Q: The target is a bacterial HTH luxR-type domain-containing protein: MNSETTKPTQPSPLTRQEHNLLVQLAEGSTRTQVAKAWDISVSRVNLLMREVEKKLGARTTEHAVAIAIRSGWH

The starting nanobody, numbered sequentially along its chain, is: QVKLEESGGGSVQAGGSLRLSCAASGHTAYYPAMGWFRQVPGKEREGVARINLYSGKTWYADSVRDRFTISQDNAKNTVYLQMNSLKLEDTAIYYCTLFRKSDYDGSWKPKVWGQGTQVTVSS

Predicted starting complex, target first:
Amino acid sequence: MNSETTKPTQPSPLTRQEHNLLVQLAEGSTRTQVAKAWDISVSRVNLLMREVEKKLGARTTEHAVAIAIRSGWH
Amino acid sequence: QVKLEESGGGSVQAGGSLRLSCAASGHTAYYPAMGWFRQVPGKEREGVARINLYSGKTWYADSVRDRFTISQDNAKNTVYLQMNSLKLEDTAIYYCTLFRKSDYDGSWKPKVWGQGTQVTVSS
Repeated sequence: MNSETTKPTQPSPLTRQEHNLLVQLAEGSTRTQVAKAWDISVSRVNLLMREVEKKLGARTTEHAVAIAIRSGWH
Repeated sequence: QVKLEESGGGSVQAGGSLRLSCAASGHTAYYPAMGWFRQVPGKEREGVARINLYSGKTWYADSVRDRFTISQDNAKNTVYLQMNSLKLEDTAIYYCTLFRKSDYDGSWKPKVWGQGTQVTVSS
């Protein structure tokens, strides 16, 4: 279990926007709350999340968050 | 734990152009917009331009509209300010800024500031 801040050694397939979406969701924000905070539509958030799931091979938001956390992508 | 690195400032003759850059690093998830303020010595900072990093929507102060263009490079988490047709009154310290939308009134509030870069326009 590695808690060091020096990292990450594994390249992330996610763009910064995709990463930031996962951060917000992992902290408990709903997609609607993210849409409001970012001043974009929920449909836009949903499309962004679909890309994240595709890139990570995840079937759910929770699975995608878990993958990102285990891979050290923050 | 967010850092902003500004570059591109300098001196230019009136009518000339400059391009400012600002790269953001660290925990940027809380700041959906980036932009620029400027400060003339002896005056308060004033907003110049802002871009929503997710929608691409822009805002400009009336004094720079049609002369300045803000843009972003999503891959580099960087914004640029293309400043054309520069005037003497554009001389200022330009600060890159990260914004968060206010929960109270929905306005964009500057939250993180760069160190500033000098732009000097001479005749």

A: All structures and changes in binding described here are computed, not measured.

Q: What does Tyr30 to Phe, in the nanobody's CDR1, do?

A: Predicted affinity stays about the same, so the parent sequence stands. Tyr30 packs against the target's Glu27 and hydrogen bonds to it. Phe lacks the hydroxyl for that bond but also lies against Val23 and Gln24, which may compensate.

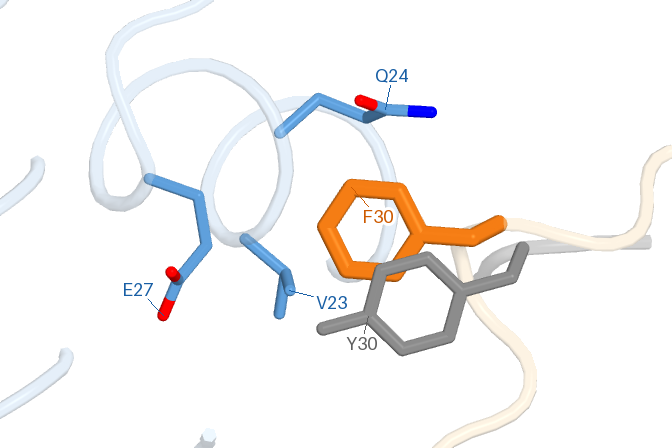
Tyr30 to Phe beside Val23, Gln24 and Glu27, with the old side chain gray, the new one orange and target residues blue. These views use one predicted model apiece and draw its polar contacts as dashes; some don't hold up in repeat predictions, and the text doesn't count them.

Q: What about Ser55 to Asn, in CDR2?

A: Predicted affinity rises, and this mutant becomes the parent sequence. Ser55 only grazes the target's Ile40, whereas the longer Asn hydrogen bonds to both the backbone and side chain of the target's Asp39. That seems to outweigh the packing lost by the nanobody's Tyr54, Lys101 and Trp108.

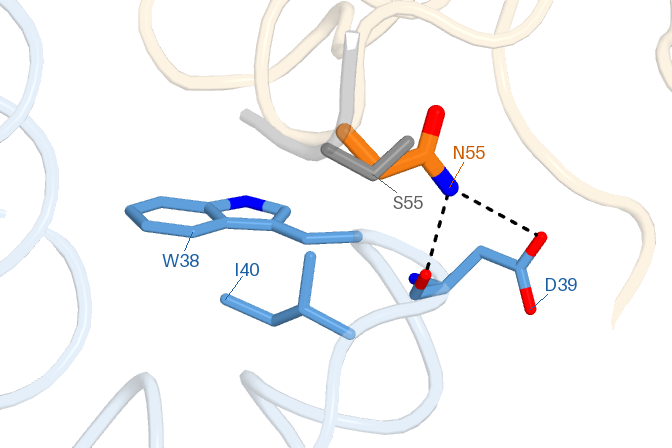
Ser55 to Asn, with the target's Trp38, Asp39 and Ile40.

Q: And Asn52 to Ser, Tyr54 to Asp and Asn55 to Pro, all in CDR2?

A: Predicted affinity falls sharply, and no reliable binding arrangement emerges. The original residues hydrogen bond to the target's Trp38 backbone, Asn20 and Asp39, respectively. Disrupting that network is a plausible cause, though no single substitution can be blamed.

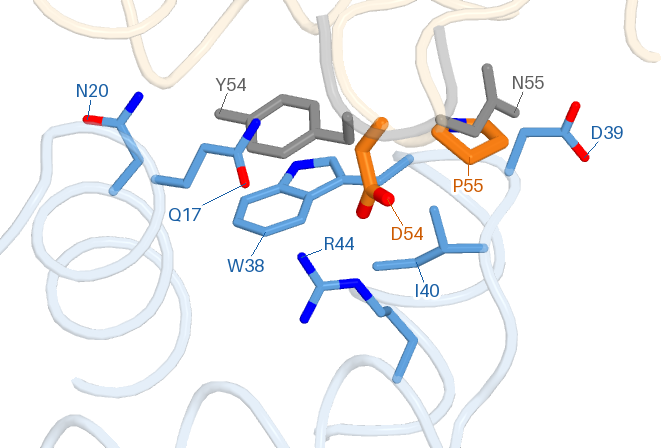
Tyr54 to Asp and Asn55 to Pro overlaid on the parent's pose, near the target's Asn20, Trp38 and Asp39.

Q: How does Tyr54 to Phe fare alone?

A: There is a large fall in predicted affinity. The ring still rests against the target's Gln17 and Trp38, but the hydrogen bond to Asn20 disappears, as does the one from the nanobody's Ala29 backbone to the target's Gln24. The Tyr hydroxyl appears to be an important anchor.

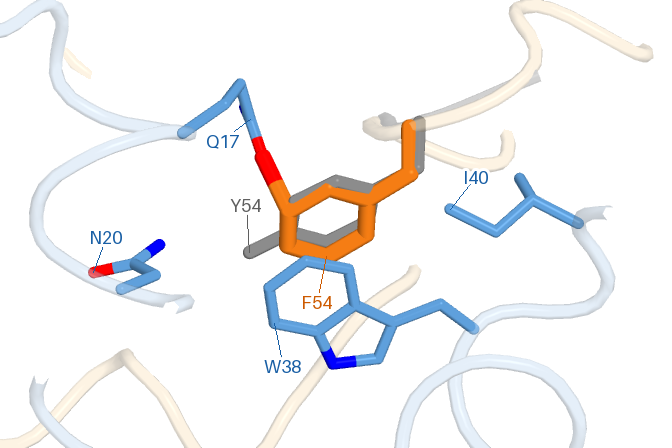
Tyr54 to Phe among the target's Gln17, Asn20, Trp38 and Ile40.

Q: What comes of Ala29 to Pro in CDR1 with Trp108 to Phe in CDR3?

A: Predicted affinity falls, so neither is kept. Pro29 preserves Ala's packing on the target's Asn20 and Val23 and its backbone bond to Gln24. Phe108 gives up Trp's faint touch on the target's Ala37 and Asp39. Other contacts shift, but none clearly explains the loss.

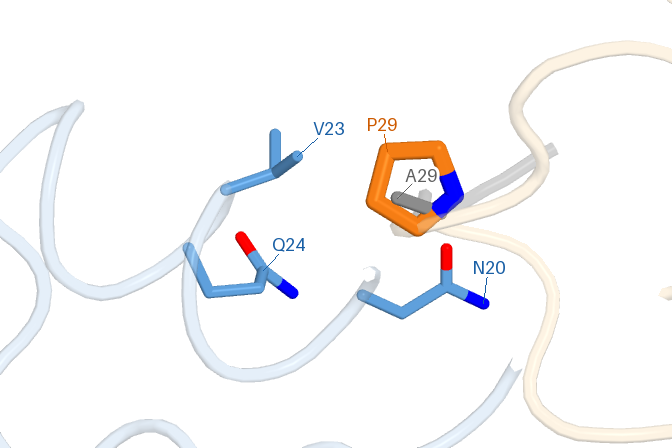
Ala29 to Pro beside the target's Asn20, Val23 and Gln24.

Q: Take Gly26 to Asp in CDR1, together with Tyr54 to Arg.

A: Predicted affinity falls steeply, and the complex cannot be modelled with confidence. Gly26 only brushes the target's Arg16, while Tyr54 is closely engaged. Flexible, charged Arg may be a poor replacement for a ring against the target's Trp38, but the two effects are not separated.

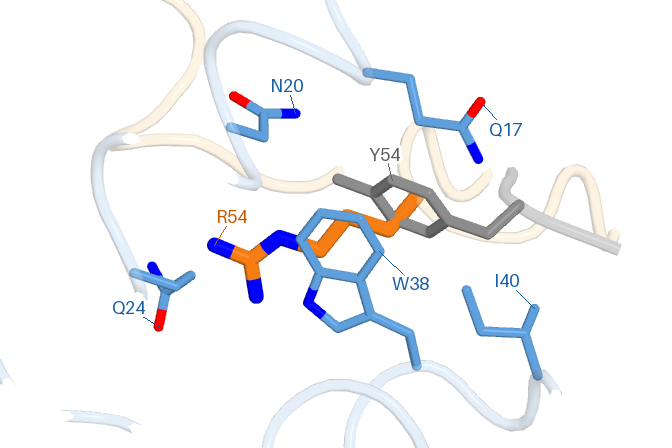
Tyr54 to Arg, with the target's Gln17, Asn20, Gln24, Trp38 and Ile40.

Q: What happens with Asn55 to Gln?

A: It brings a large fall in predicted affinity. Gln retains both hydrogen bonds to the target's Asp39 and adds packing on Ile40, so the contacts do not account for this. Perhaps its extra methylene makes those bonds costlier to form.

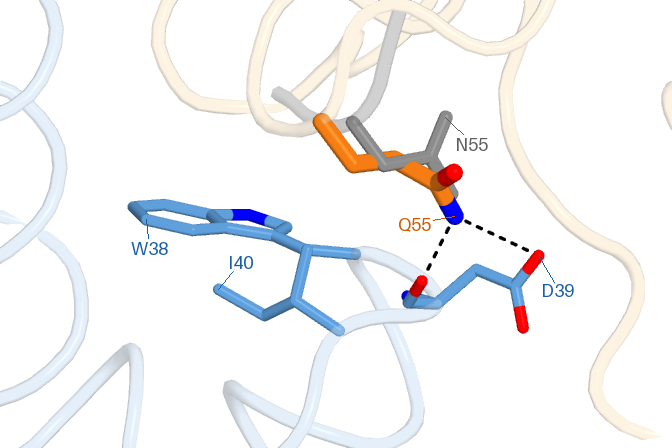
Asn55 to Gln beside the target's Trp38, Asp39 and Ile40.

Q: And Gly26 to Ile?

A: Predicted affinity holds level, and the parent sequence stays. In place of Gly's glancing contact with the target's Arg16, Ile packs against His19. Hydrophobic bulk seems tolerated here but unrewarded.

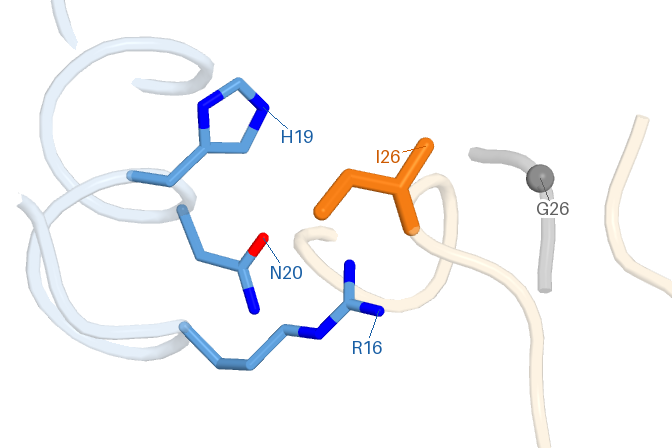
Gly26 to Ile near the target's Arg16, His19 and Asn20, with the parent overlaid on the mutant's pose.

Q: What about Ala29 to Pro and Pro32 to Ala in CDR1, plus Lys101 to Arg in CDR3?

A: Predicted affinity rises, and all three enter the parent sequence. Pro29 adds packing on the target's Gln24 and a backbone bond to Trp38, while Ala32 rests on Trp38 as Pro did. Arg101 keeps Lys's salt bridge to the target's Asp39, packs on Ala37 and Asp39, and hydrogen bonds to the Lys36 backbone. Its broad guanidinium group can serve several partners, but the credit belongs to the set.

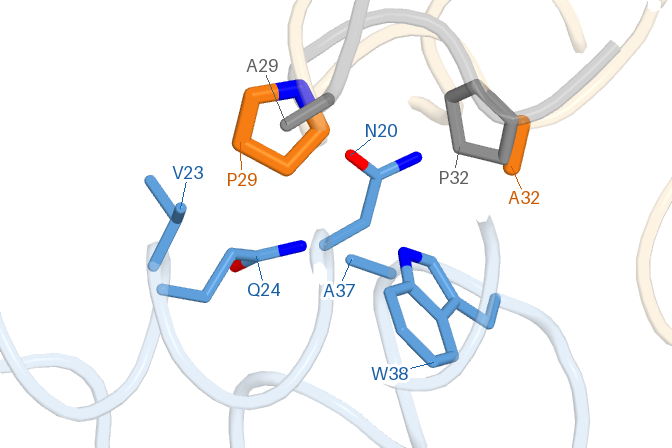
Ala29 to Pro and Pro32 to Ala, with the target's Asn20, Val23, Gln24, Ala37 and Trp38.

Q: How do Asn55 to Ser and Gly56 to Asp in CDR2 fare with Trp108 to Phe?

A: Predicted affinity is essentially unchanged, and none is adopted. Ser55 loses the bonds to the target's Asp39, and position 56 has no lasting contact either way. Phe108 now packs on the target's Asp39 and Tyr54 on its Ile40, possibly offsetting the loss.

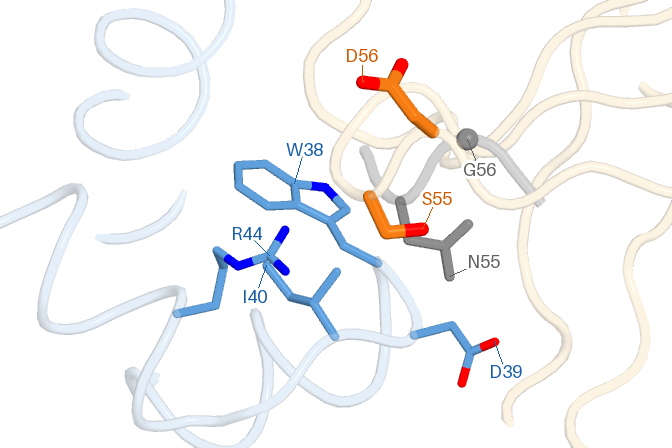
Asn55 to Ser and Gly56 to Asp, with the target's Trp38, Asp39, Ile40 and Arg44.

Q: And Gly26 to Asp paired with Gly56 to Asp?

A: This pair raises predicted affinity and is carried forward. Neither Gly has a steady contact; Asp26 merely skims the target's Arg16, and Asp56 stays clear. However, the nanobody's His27 gains a backbone bond to Arg16 and packs on the target's Arg16 and His19, while Pro29 loses its bond to Trp38. The benefit may come indirectly, through loop shape or charge.

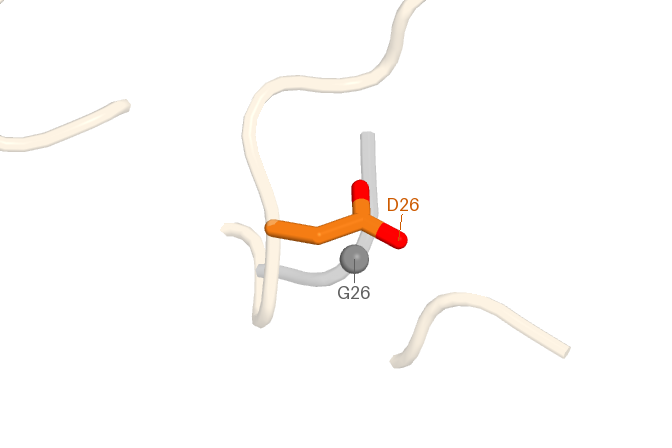
Gly26 to Asp, with no target residue near enough to be drawn.

Q: What does Asn55 to Tyr do?

A: Predicted affinity falls a long way. Tyr trades the hydrogen bond to the target's Asp39 backbone for packing on Ile40, and the nanobody's Asp103 loses its backbone bond to the target's Lys36. A large ring probably fits poorly against this target loop.

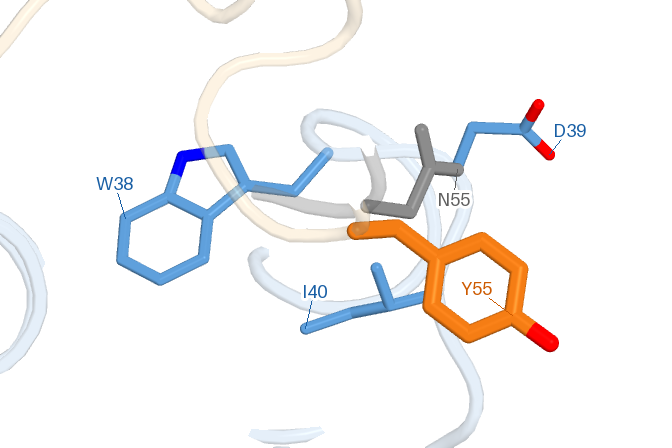
Asn55 to Tyr beside the target's Trp38, Asp39 and Ile40.

Q: What of His27 to Thr in CDR1 with Asp103 to Tyr in CDR3?

A: Predicted affinity hardly moves, so the parent sequence remains. Thr27 keeps His's backbone bonds to the target's Arg16 and Asn20 and its packing on Arg16 and His19, adding a side-chain bond to Asn20. Tyr103 packs on the target's Lys36 instead of bonding to it. Gain and loss may cancel.

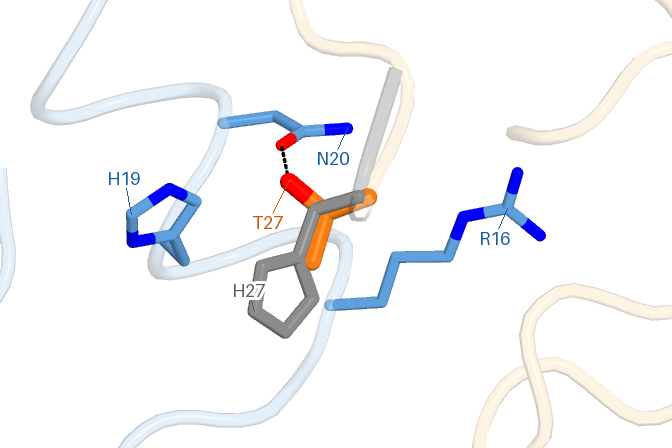
His27 to Thr, with the target's Arg16, His19 and Asn20.

Q: Consider Ala32 to Ile, Tyr54 to Leu and Asn55 to Leu.

A: The fall in predicted affinity is large, and the nanobody's placement becomes uncertain. Leu side chains cannot supply the parent's hydrogen bonds to the target's Asn20 and Asp39, and Ile32 may crowd the target's Trp38. Any of these could contribute.

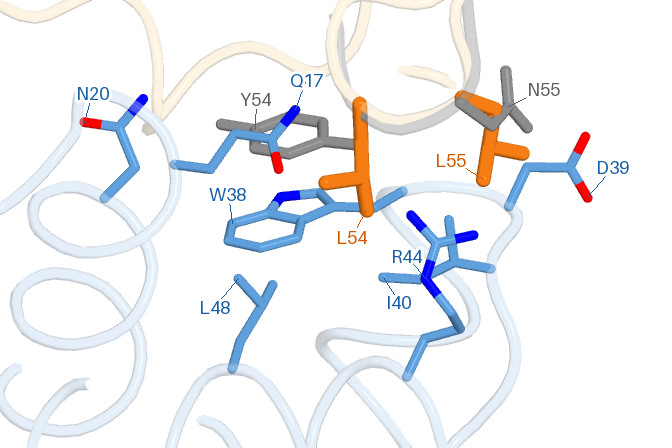
Tyr54 to Leu and Asn55 to Leu overlaid on the parent's pose, near the target's Asn20, Trp38 and Asp39.

Q: And Asn52 to Phe?

A: Predicted affinity falls markedly. Asn52 hydrogen bonds to the target's Trp38 backbone, whereas Phe finds no stable contact. The nanobody's Tyr30 and Asp103 also lose hydrogen bonds, although Asn55 gains one, suggesting that the ring unsettles the wider interface.

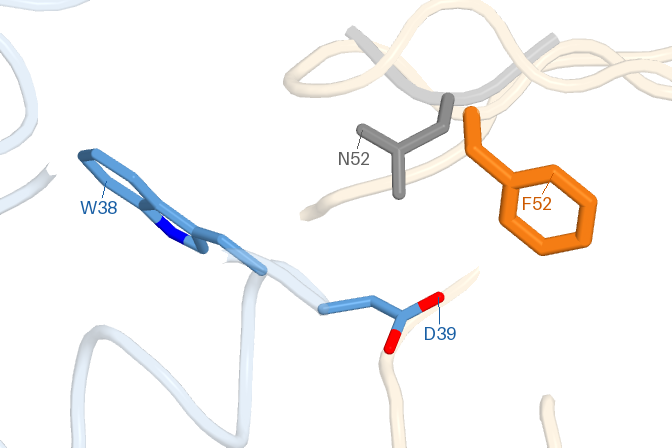
Asn52 to Phe beside the target's Trp38 and Asp39.

Q: How about Tyr30 to Phe, Tyr54 to His and Asp103 to Tyr?

A: Together they cause a steep fall in predicted affinity. His54 still lies on the target's Trp38 but hydrogen bonds to Gln17 instead of Asn20. Phe30 loses its bond to the target's Glu27, Tyr103 packs on Gln33, Lys36 and Ala37, and the nanobody's His27 loses its backbone bonds. Phe30 and Tyr103 each appeared in neutral mutants, which casts suspicion on His54 without proving it responsible.

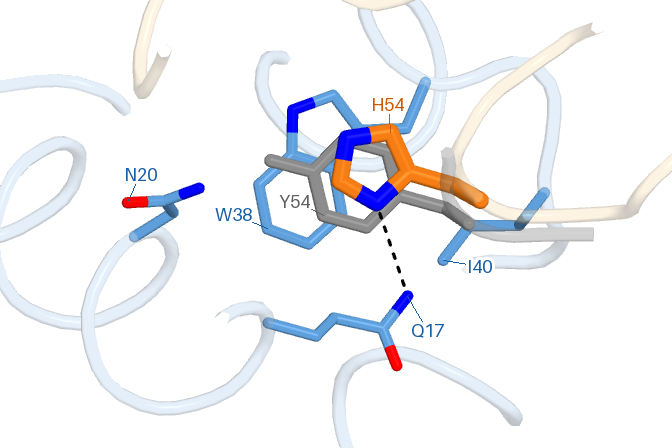
Tyr54 to His among the target's Gln17, Asn20, Trp38 and Ile40.

Q: Which design is best overall?

A: The one carrying Gly26 to Asp, Ala29 to Pro, Pro32 to Ala, Ser55 to Asn, Gly56 to Asp and Lys101 to Arg. Its interface is confidently modelled, and its predicted affinity is far above the starting nanobody's.

Its sequence is: QVKLEESGGGSVQAGGSLRLSCAASDHTPYYAAMGWFRQVPGKEREGVARINLYNDKTWYADSVRDRFTISQDNAKNTVYLQMNSLKLEDTAIYYCTLFRRSDYDGSWKPKVWGQGTQVTVSS

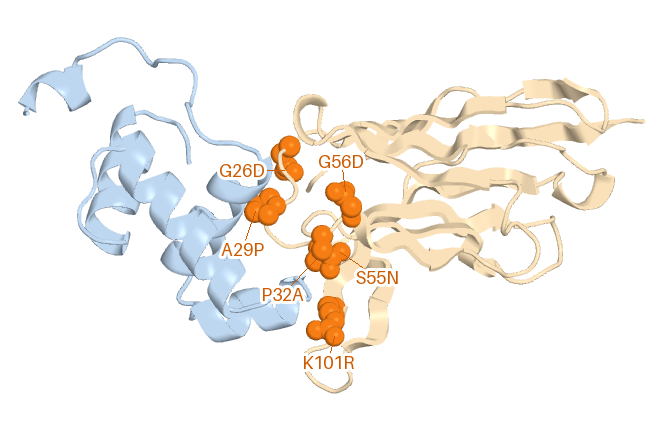
The final complex, with the target pale blue, the nanobody pale orange and side chains that differ from the start as orange spheres.

Q: What does this target want from a binder?

A: The predictions favor precise polar contacts from CDR2: Asn52 to the target's Trp38 backbone, Asn55 to its Asp39, and Tyr54 with its ring on Gln17 and Trp38 and its hydroxyl at Asn20. They also favor a positive side chain at 101 facing the target's Asp39, with Arg in the best design.

CDR1 lies along the target's Arg16 to Glu27 helix, using backbone bonds at 27 and 29 and an aromatic ring at 30, while a small residue at 32 meets Trp38. The framework's Asn74 and Asn77 hydrogen bond to the target's Arg16, and the two added aspartates are favored as a pair.

The predictions argue against replacing Tyr54, even with Phe, against a bulky ring at 52, and against side chains larger than Asn at 55. Extra packing alone does not reliably raise predicted affinity.